# Side-chain swaps in a minibinder against a CGNR zinc finger protein

The target is a zinc finger CGNR domain-containing protein from Pseudonocardiaceae, possibly a single domain of it. Its site is a helical surface with a nonpolar middle, acidic edges and adjoining loops. A 70-residue minibinder meets it with two helices. All structures and outcomes here are computed, and none is confirmed by experiment.

Target sequence: MAGQDTVRADLDLVCRFVNTRGILADDPHAREEIGTPEALSAWWQAQGLTELHVTNDDVVEAHVMREGLRALLAEHNEAAGPDDEDAVVAMRTLAAELRLQVDDTTVLRPTDSGTARTGLAWLLAAMTLGRANGSWTRLKVCADSNCREAFRDTTRNRSRTWCSMQVCGARAKQRTFATRHRV

Starting binder: MSSEDSSRRAEEIRNRVMREVMRLIRLISESGLPPSEKARAARAVFKAASWVFEAIGEEARRRRRDDDDD

Folding the sequences together gives this model.
């Protein structure tokens, strides 16, 4: 590739993007890492996509893509939330305007360069390749409704349901124990 | 109101705006409008959201810069 773009379009990119919004276990407020043009630009720079001019239009589109991707991942773990159907539709409406091409190494790549939409197209490329190689359904969101962090399930039988057994799994089991002992 | 409280409020407003954006996009998607009109309407909804994000960002930047000197 002759461009200045060093993005790796893999499932870890998708996980990191979805996780730019997180909810701490005992904090009702969401943490937002891409809420401004400057923050979104810096985030893409860390992924290898530099020299972006980012606007609030781009921030809105990034949020649409992020929540749509989260909703798709939630389907893999039966962790769907109440807004997920709307999120998928909004994401697909946006995605219809993104363009990919096949380069000389048979790798899907954005047709445009140097924009925030270039980054969104890389996310679609990662999803498309993950679907084609069968790994897409390993991306999930944590079954703990207070978490919903994205993770890649690397277990042999694809049975993982929490982003961390030590943290979220233990918390879910504590809630079950407490409910059982409220008598 | 502290800078952290203002930032949390702005994030909450952005989240609420995005929920309404997604609902409107679904309404447009389920309409009988031609595809080009659906695309145009969806872009208008995204643009309106971006103006709200811009306004929230300007106000937050102004408050951090112009904090009262009590």
């Amino acid at each position: 590739m002759a461009g200045q773009d060093t993005v790796r379009a893999d499932l870890d990119l998708v996980c990191r993007f979805v996780n730019t919004r997180g909810i701490l276990a005992d904090d009702p407020h969401a943490r937002e890492e891409i809420g401004t043009p400057e923050a979104l630009s810096a985030w893409w720079q860390a992924q290898g996509l530099t020299e972006l001019h980012v606007t609030n239009d781009d921030v809105v589109e990034a949020h649409v893509m992020r929540e749509g991707l989260r909703a798709l991942l939630a389907e893999h773990n039966e962790a769907a939330g109440p807004d997920d159907e709307d999120a998928v539709v909004a994401m697909r409406t946006l995605a219809a305007e993104l363009r990919l091409q096949v380069d000389d190494t048979t790798v899907l790549r954005p047709t445009d360069s140097g924009t925030a939409r270039t980054g969104l197209a890389w996310l679609l490329a990662a999803m498309t390749l993950g679907r084609a190689n069968g790994s897409w359904t390993r991306l999930k969101v944590c079954a703990d409704s207070n978490c919903r962090e994205a993770f890649r399930d690397t277990t042999r039988n694809r049975s993982r349901t929490w982003c961390s057994m030590q943290v979220c799994g233990a918390r879910a089991k504590q809630r079950t124990f407490a409910t059982r002992h409220r008598v | 109101m502290s800078s952290e409280d203002s930032s949390r409020r702005a994030e909450e407003i952005r989240n609420r705006v995005m929920r309404e954006v997604m609902r409107l996009i679904r309404l447009i998607s389920e309409s009988g409008l031609p595809p080009s009109e659906k695309a145009r309407a969806a872009r208008a909804v995204f643009k309106a959201a971006s103006w709200v994000f811009e306004a929230i960002g300007e106000e937050a930047r102004r408050r951090r810069r112009d904090d009262d000197d009590d």

## The central helices and their edges

The first design combines M18Q, A49P and E54T. Binder M18 rests against target V60 and H63, A49 against target V60, and E54 grazes target N56. Here the swaps sharply lower predicted binding. No reliable binding mode emerges. Proline probably disrupts helix 2, and glutamine may suit the nonpolar patch poorly, but their effects cannot be separated.

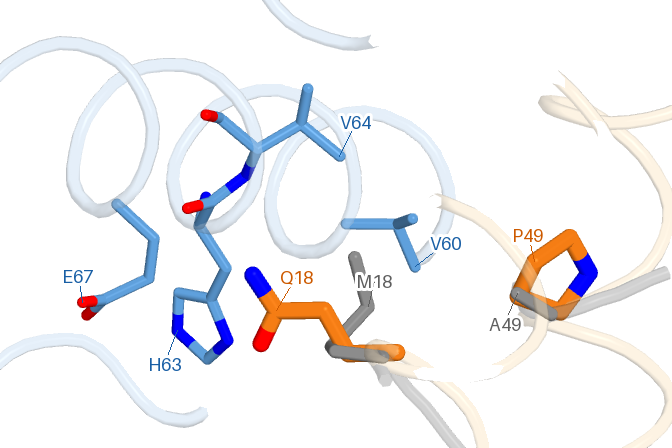
M18Q and A49P near target V60, H63, V64 and E67, with old side chains gray, new ones orange and target residues blue. The close-ups each come from a single predicted structure, whose polar contacts are dashed; the text follows the consensus of the predictions, so the two can differ.

The next design carries M22A, R23T and R43K. Binder M22 lies across target D86, A87 and A90, R23 brushes target D86, and R43 forms a salt bridge with target E97. Relative to the starting design, the predicted association weakens. K43 keeps the bridge, but A22 reaches only D86, and binder I25 loses target T93. Reduced nonpolar coverage is a plausible cause.

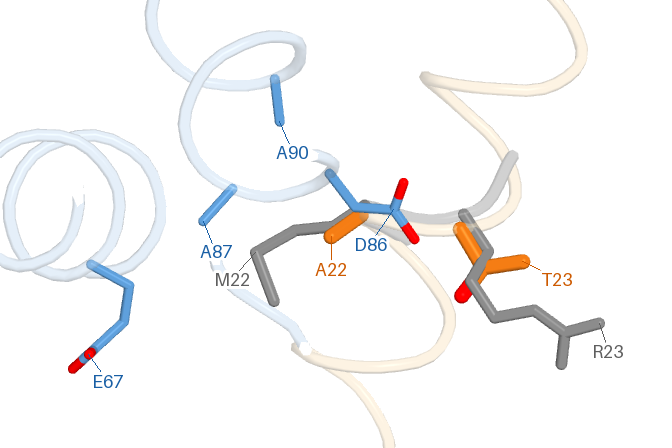
M22A and R23T beside target E67, D86, A87 and A90.

R14E and N15R alter helix 1 residues that skim the target's loops, R14 at G35 and N15 at R21 and A30. Their predicted effect on binding is a large impairment. The binder has no dependable placement. Arginine near target R21 and glutamate near an acidic surface could both be repelled.

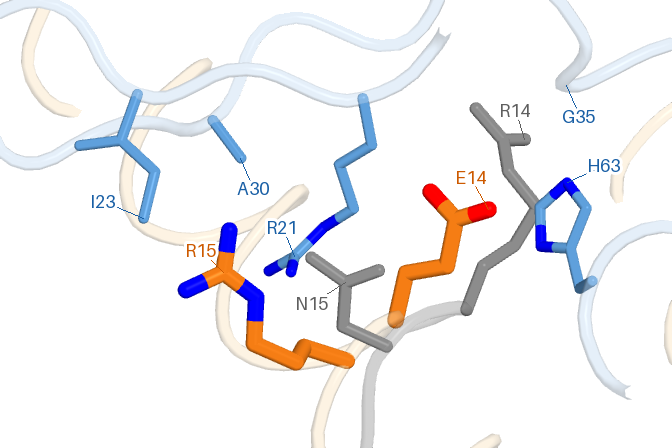
N15R and R14E, laid onto the earlier pose, with target R21, I23, A30, G35 and H63.

G57N adds a side chain to helix 2 where glycine makes no lasting contact. With this swap, predicted affinity rises, and it becomes the best design so far. N57 hydrogen-bonds to target N56 and the backbone of target G35, apparently anchoring this end of the helix. Binder M18 also gains target V64, and F53 gains target H63.

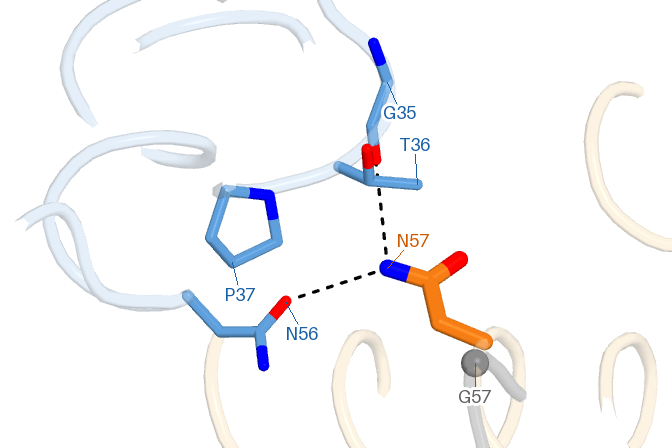
G57N with target G35, T36, P37 and N56.

N15Q, M22G and K47E come next. Binder N15 grazes target R21, M22 covers target D86, A87 and A90, and K47 pairs with target D57. These swaps are expected to weaken binding greatly. No trustworthy complex results. Glycine removes the packing side chain and destabilizes helices, while E47 would face a like charge, so either could be responsible.

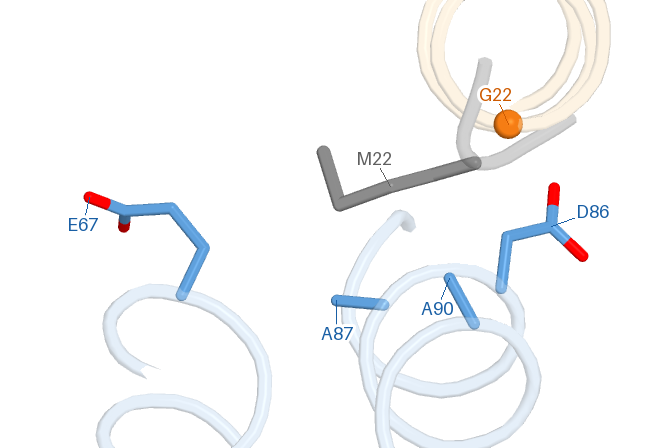
M22G near target E67, D86, A87 and A90.

Another design joins E11S, I25E and A42N. Binder E11 leans on target E32, I25 on target A90 and T93, and A42 lightly meets target T93. Here predicted binding drops steeply. The binder's position becomes uncertain. Burying a glutamate against A90 is a likely cost, although the swap is not tested alone.

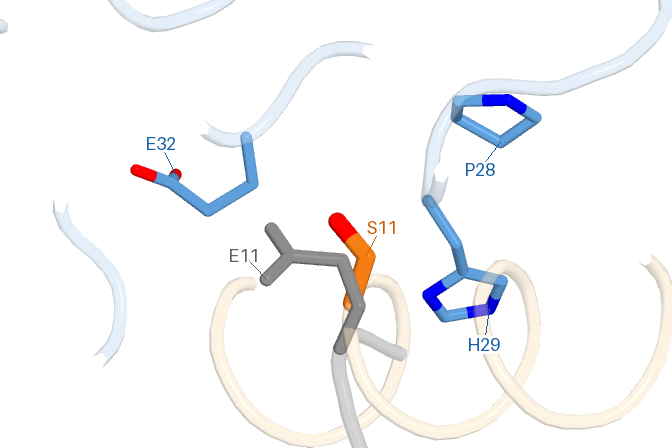
E11S, laid onto the earlier pose, with target P28, H29 and E32.

S50H and F53Y sit a turn apart on helix 2. Binder S50 contacts target N56 and hydrogen-bonds to target D57, while F53 covers target N56, V59, V60 and H63. Relative to the best design so far, the modelled association is much weaker. No convincing arrangement is found. Histidine may crowd a close approach, or the tyrosine hydroxyl may lack a partner.

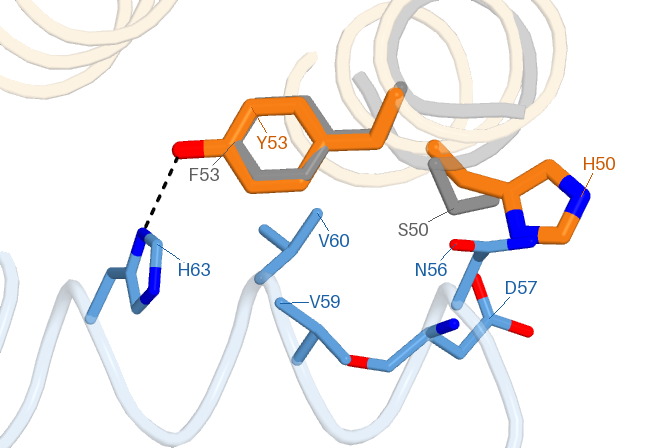
F53Y and S50H with target N56, D57, V59, V60 and H63.

## The acidic rim and the patch around target A90

R8L, R19M and A42G follow. Binder R8 now bridges to target D27, R19 lies against target D83, and A42 brushes target T93. The computed result is impaired binding. L8 and G42 make no steady contact, M19 only grazes D83, and binder I25 loses T93. Removing positive charges near aspartates may explain part of the decline.

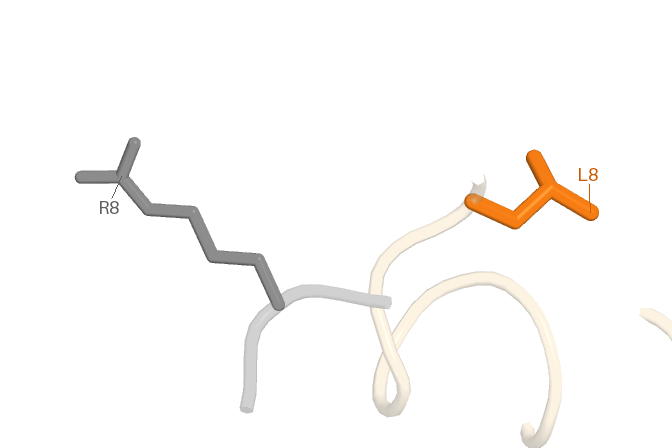
R8L, with the old binder laid onto the new pose and no target residue near enough to draw.

R23Y replaces a binder residue that skims target D86, and S50T one that contacts target N56 and hydrogen-bonds to target D57. With this pair, predicted affinity falls. Both positions keep their contacts, which therefore explain little. Binder E30 does come close to target E85, suggesting some repulsion.

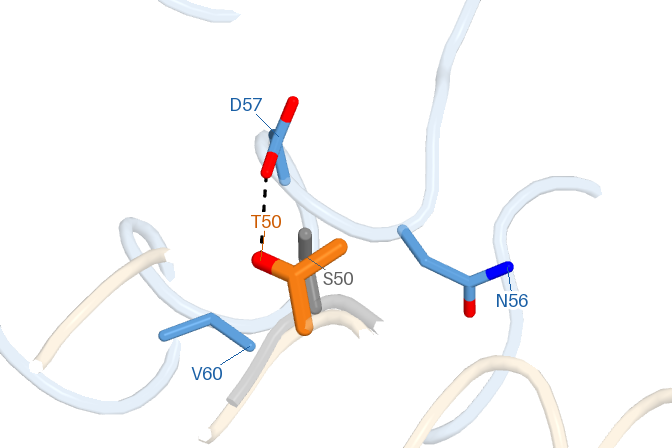
S50T beside target N56, D57 and V60.

I25F enlarges the binder residue that sits against target A90 and T93. The swap is expected to weaken binding greatly. F25 keeps A90 but loses T93, and binder F46 picks up target E61. Because the swap is alone, the loss belongs to this position, where the ring probably fits less well than isoleucine and shifts the packing.

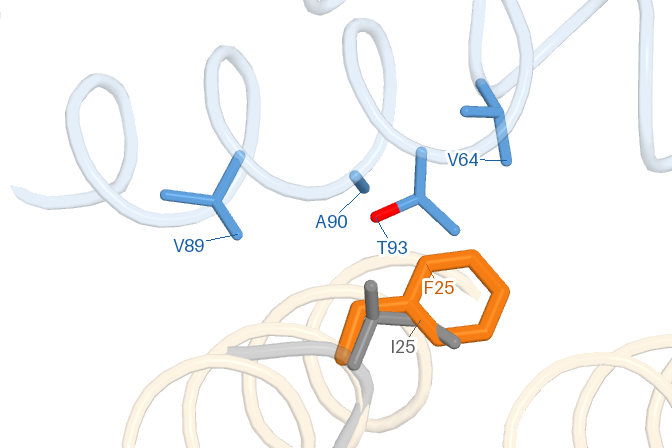
I25F among target V64, V89, A90 and T93.

## The target's loops and neighbouring helices

E11D and N15Y change binder residues that lie against target E32 and graze target R21, respectively. Here the swaps raise predicted binding, and both are carried forward. D11 adds a hydrogen bond to the E32 backbone, Y15 settles against R21, and binder R14 bonds to the backbone of target G35. An aromatic ring often stacks well with arginine, but either swap could supply the gain.

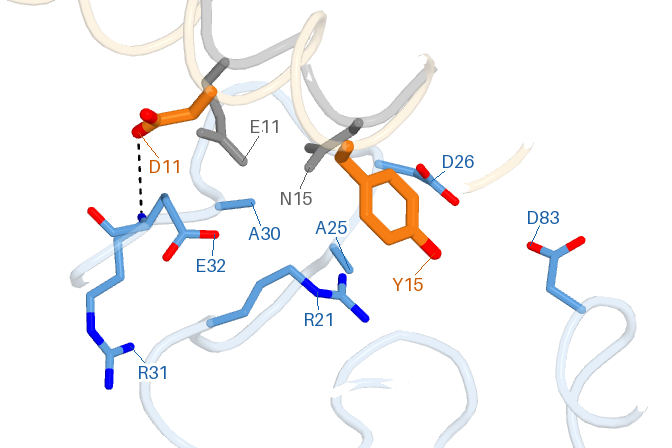
E11D and N15Y with target R21, A25, D26, A30, R31, E32 and D83.

The next design has E12K, R14T and R26K. Binder E12 brushes target P28, R14 bonds to the target G35 backbone, and R26 contacts target V89 while bridging to E85 and D86. Relative to the best design so far, the predicted association weakens markedly. K12 has no steady partner, T14 only skims target H63, and K26 loses V89 and the D86 bridge. Binder D11 also loses its backbone bond. Shorter reach at positions 14 and 26 is a plausible cause.

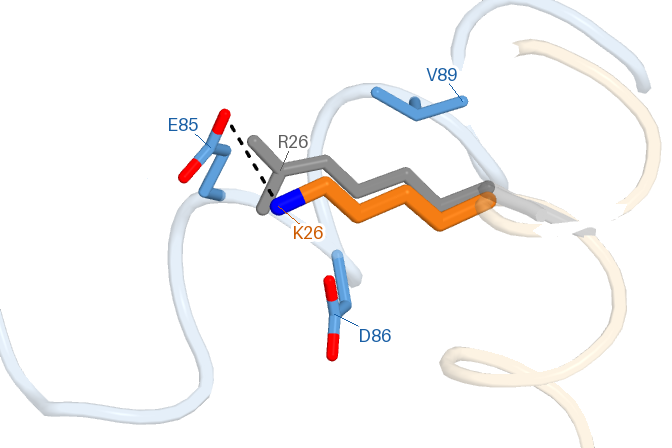
R26K with target E85, D86 and V89.

R14K, S29Q and E54R are tried together. Binder R14 holds the target G35 backbone, while S29 and E54 lie at the fringes of target V89 and N56, respectively. The effect is a predicted improvement in binding, and all three are kept. K14 preserves the G35 bond, Q29 meets V89 and hydrogen-bonds to target T93, and R54 rests against N56. Longer side chains at 29 and 54 seem to extend the interface, although binder D11 loses its backbone bond.

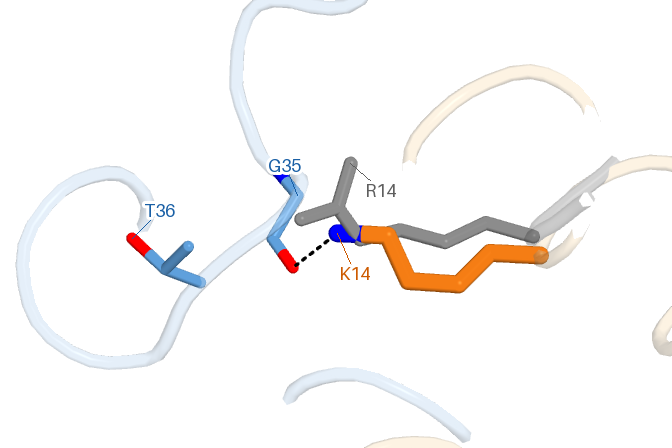
R14K beside target G35 and T36.

## Helix 2 and the target's acidic residues

P35E and S36E alter binder positions without lasting target contacts, while S50G removes a side chain at a position bonded to both the side chain and backbone of target D57. With these swaps, predicted affinity stays about where it was, and they are not kept. The glutamates find no partners, and G50 only grazes target N56, D57 and V60. Small size may matter more at position 50 than hydrogen bonding.

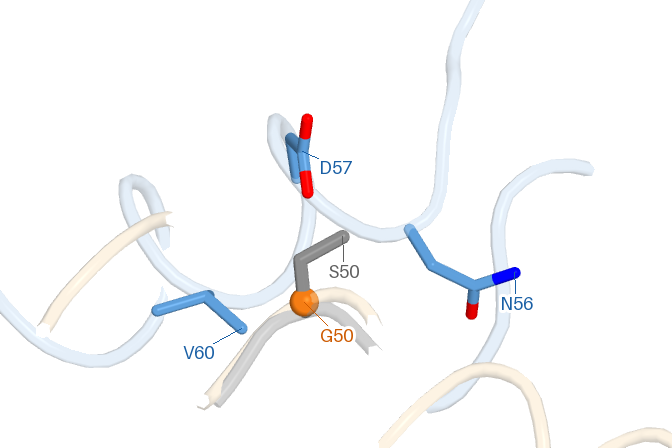
S50G near target N56, D57 and V60.

R26Q, F46I and R54I follow. Binder R26 bridges to target E85 and D86, F46 lies against target V64, and R54 against target N56. Binding is expected to be much weaker. Q26 forms no salt bridges, and I46 trades V64 for target D57, V60 and E61. I54 still meets N56, but binder F53 and N57 lose their hold on it. Lost charge pairing and a displaced helix 2 may both contribute.

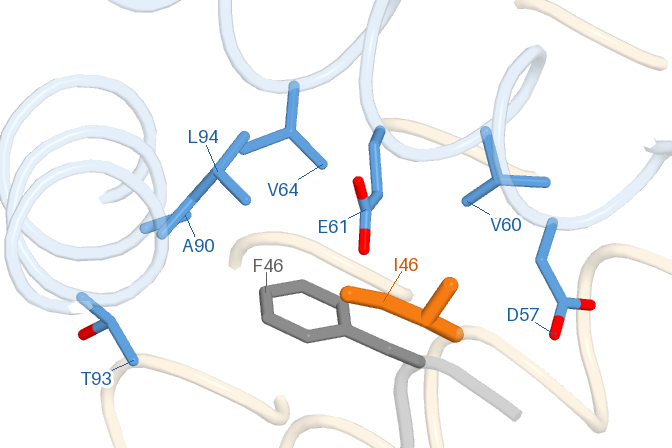
F46I with target D57, V60, E61, V64, A90, T93 and L94.

R19K changes the binder's salt-bridge partner for target D83, and E20K a position with no steady contact. Here predicted binding holds roughly steady, and neither swap is retained. K19 touches D83 without the bridge, while K20 stays free. A new bridge from binder R23 to target D86 may compensate.

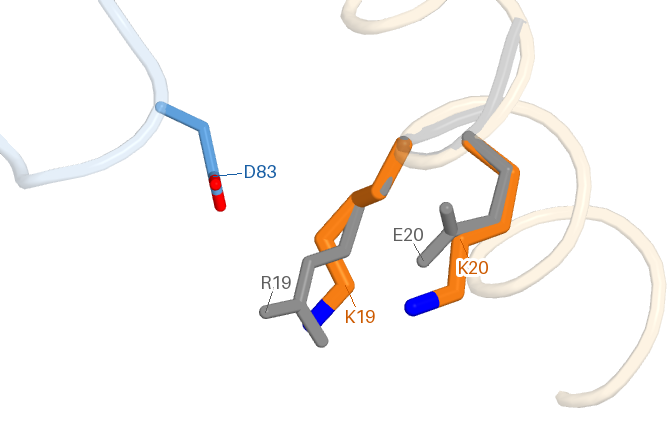
R19K and E20K near target D83.

K47R exchanges the binder lysine that pairs with target D57. Relative to the best design so far, the modelled association is essentially unchanged, so lysine stays. Arginine forms the same bridge, suggesting that either positive side chain serves.

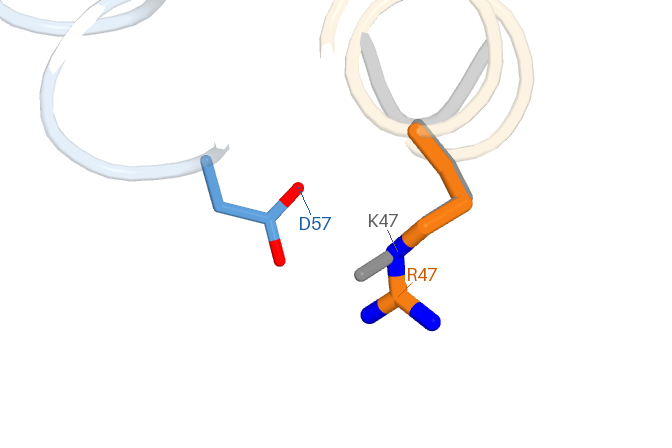
K47R with target D57.

## The resulting interface

The best design overall carries E11D, R14K, N15Y, S29Q, E54R and G57N. It has a confidently modelled interface and far better predicted binding than the start.

Final binder: MSSEDSSRRADEIKYRVMREVMRLIRLIQESGLPPSEKARAARAVFKAASWVFRAINEEARRRRRDDDDD

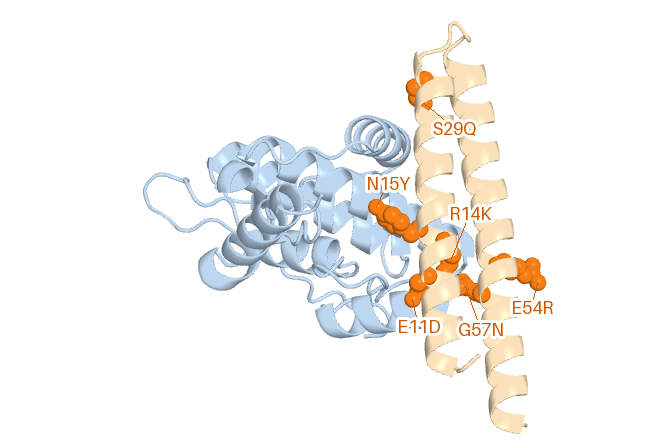
The final complex, with the target pale blue, the binder pale orange and side chains that differ from the start as orange spheres.

The predictions favor a nonpolar core, with binder M18, F46, A49 and F53 around target V60, H63 and V64, and M22 and I25 over target A90. Around it they favor positive side chains facing acidic ones: arginine at binder 26 for target E85 and D86, and lysine or arginine at 47 for target D57. Binder position 50 appears to suit a small residue.

At the edges, they favor binder N57 for target G35 and N56, the only gain traced to a single swap. The other favored edge residues arrive in groups: D11 at target E32, K14 at G35, Y15 at R21, Q29 at V89 and T93, and R54 at N56.

The clearest swap to avoid is phenylalanine at binder 25. With less certainty, since these swaps come in combinations, the predictions also disfavor shrinking M22, putting polar residues or proline in the core, enlarging position 50, and removing or reversing positive charges that face the target's acidic rim.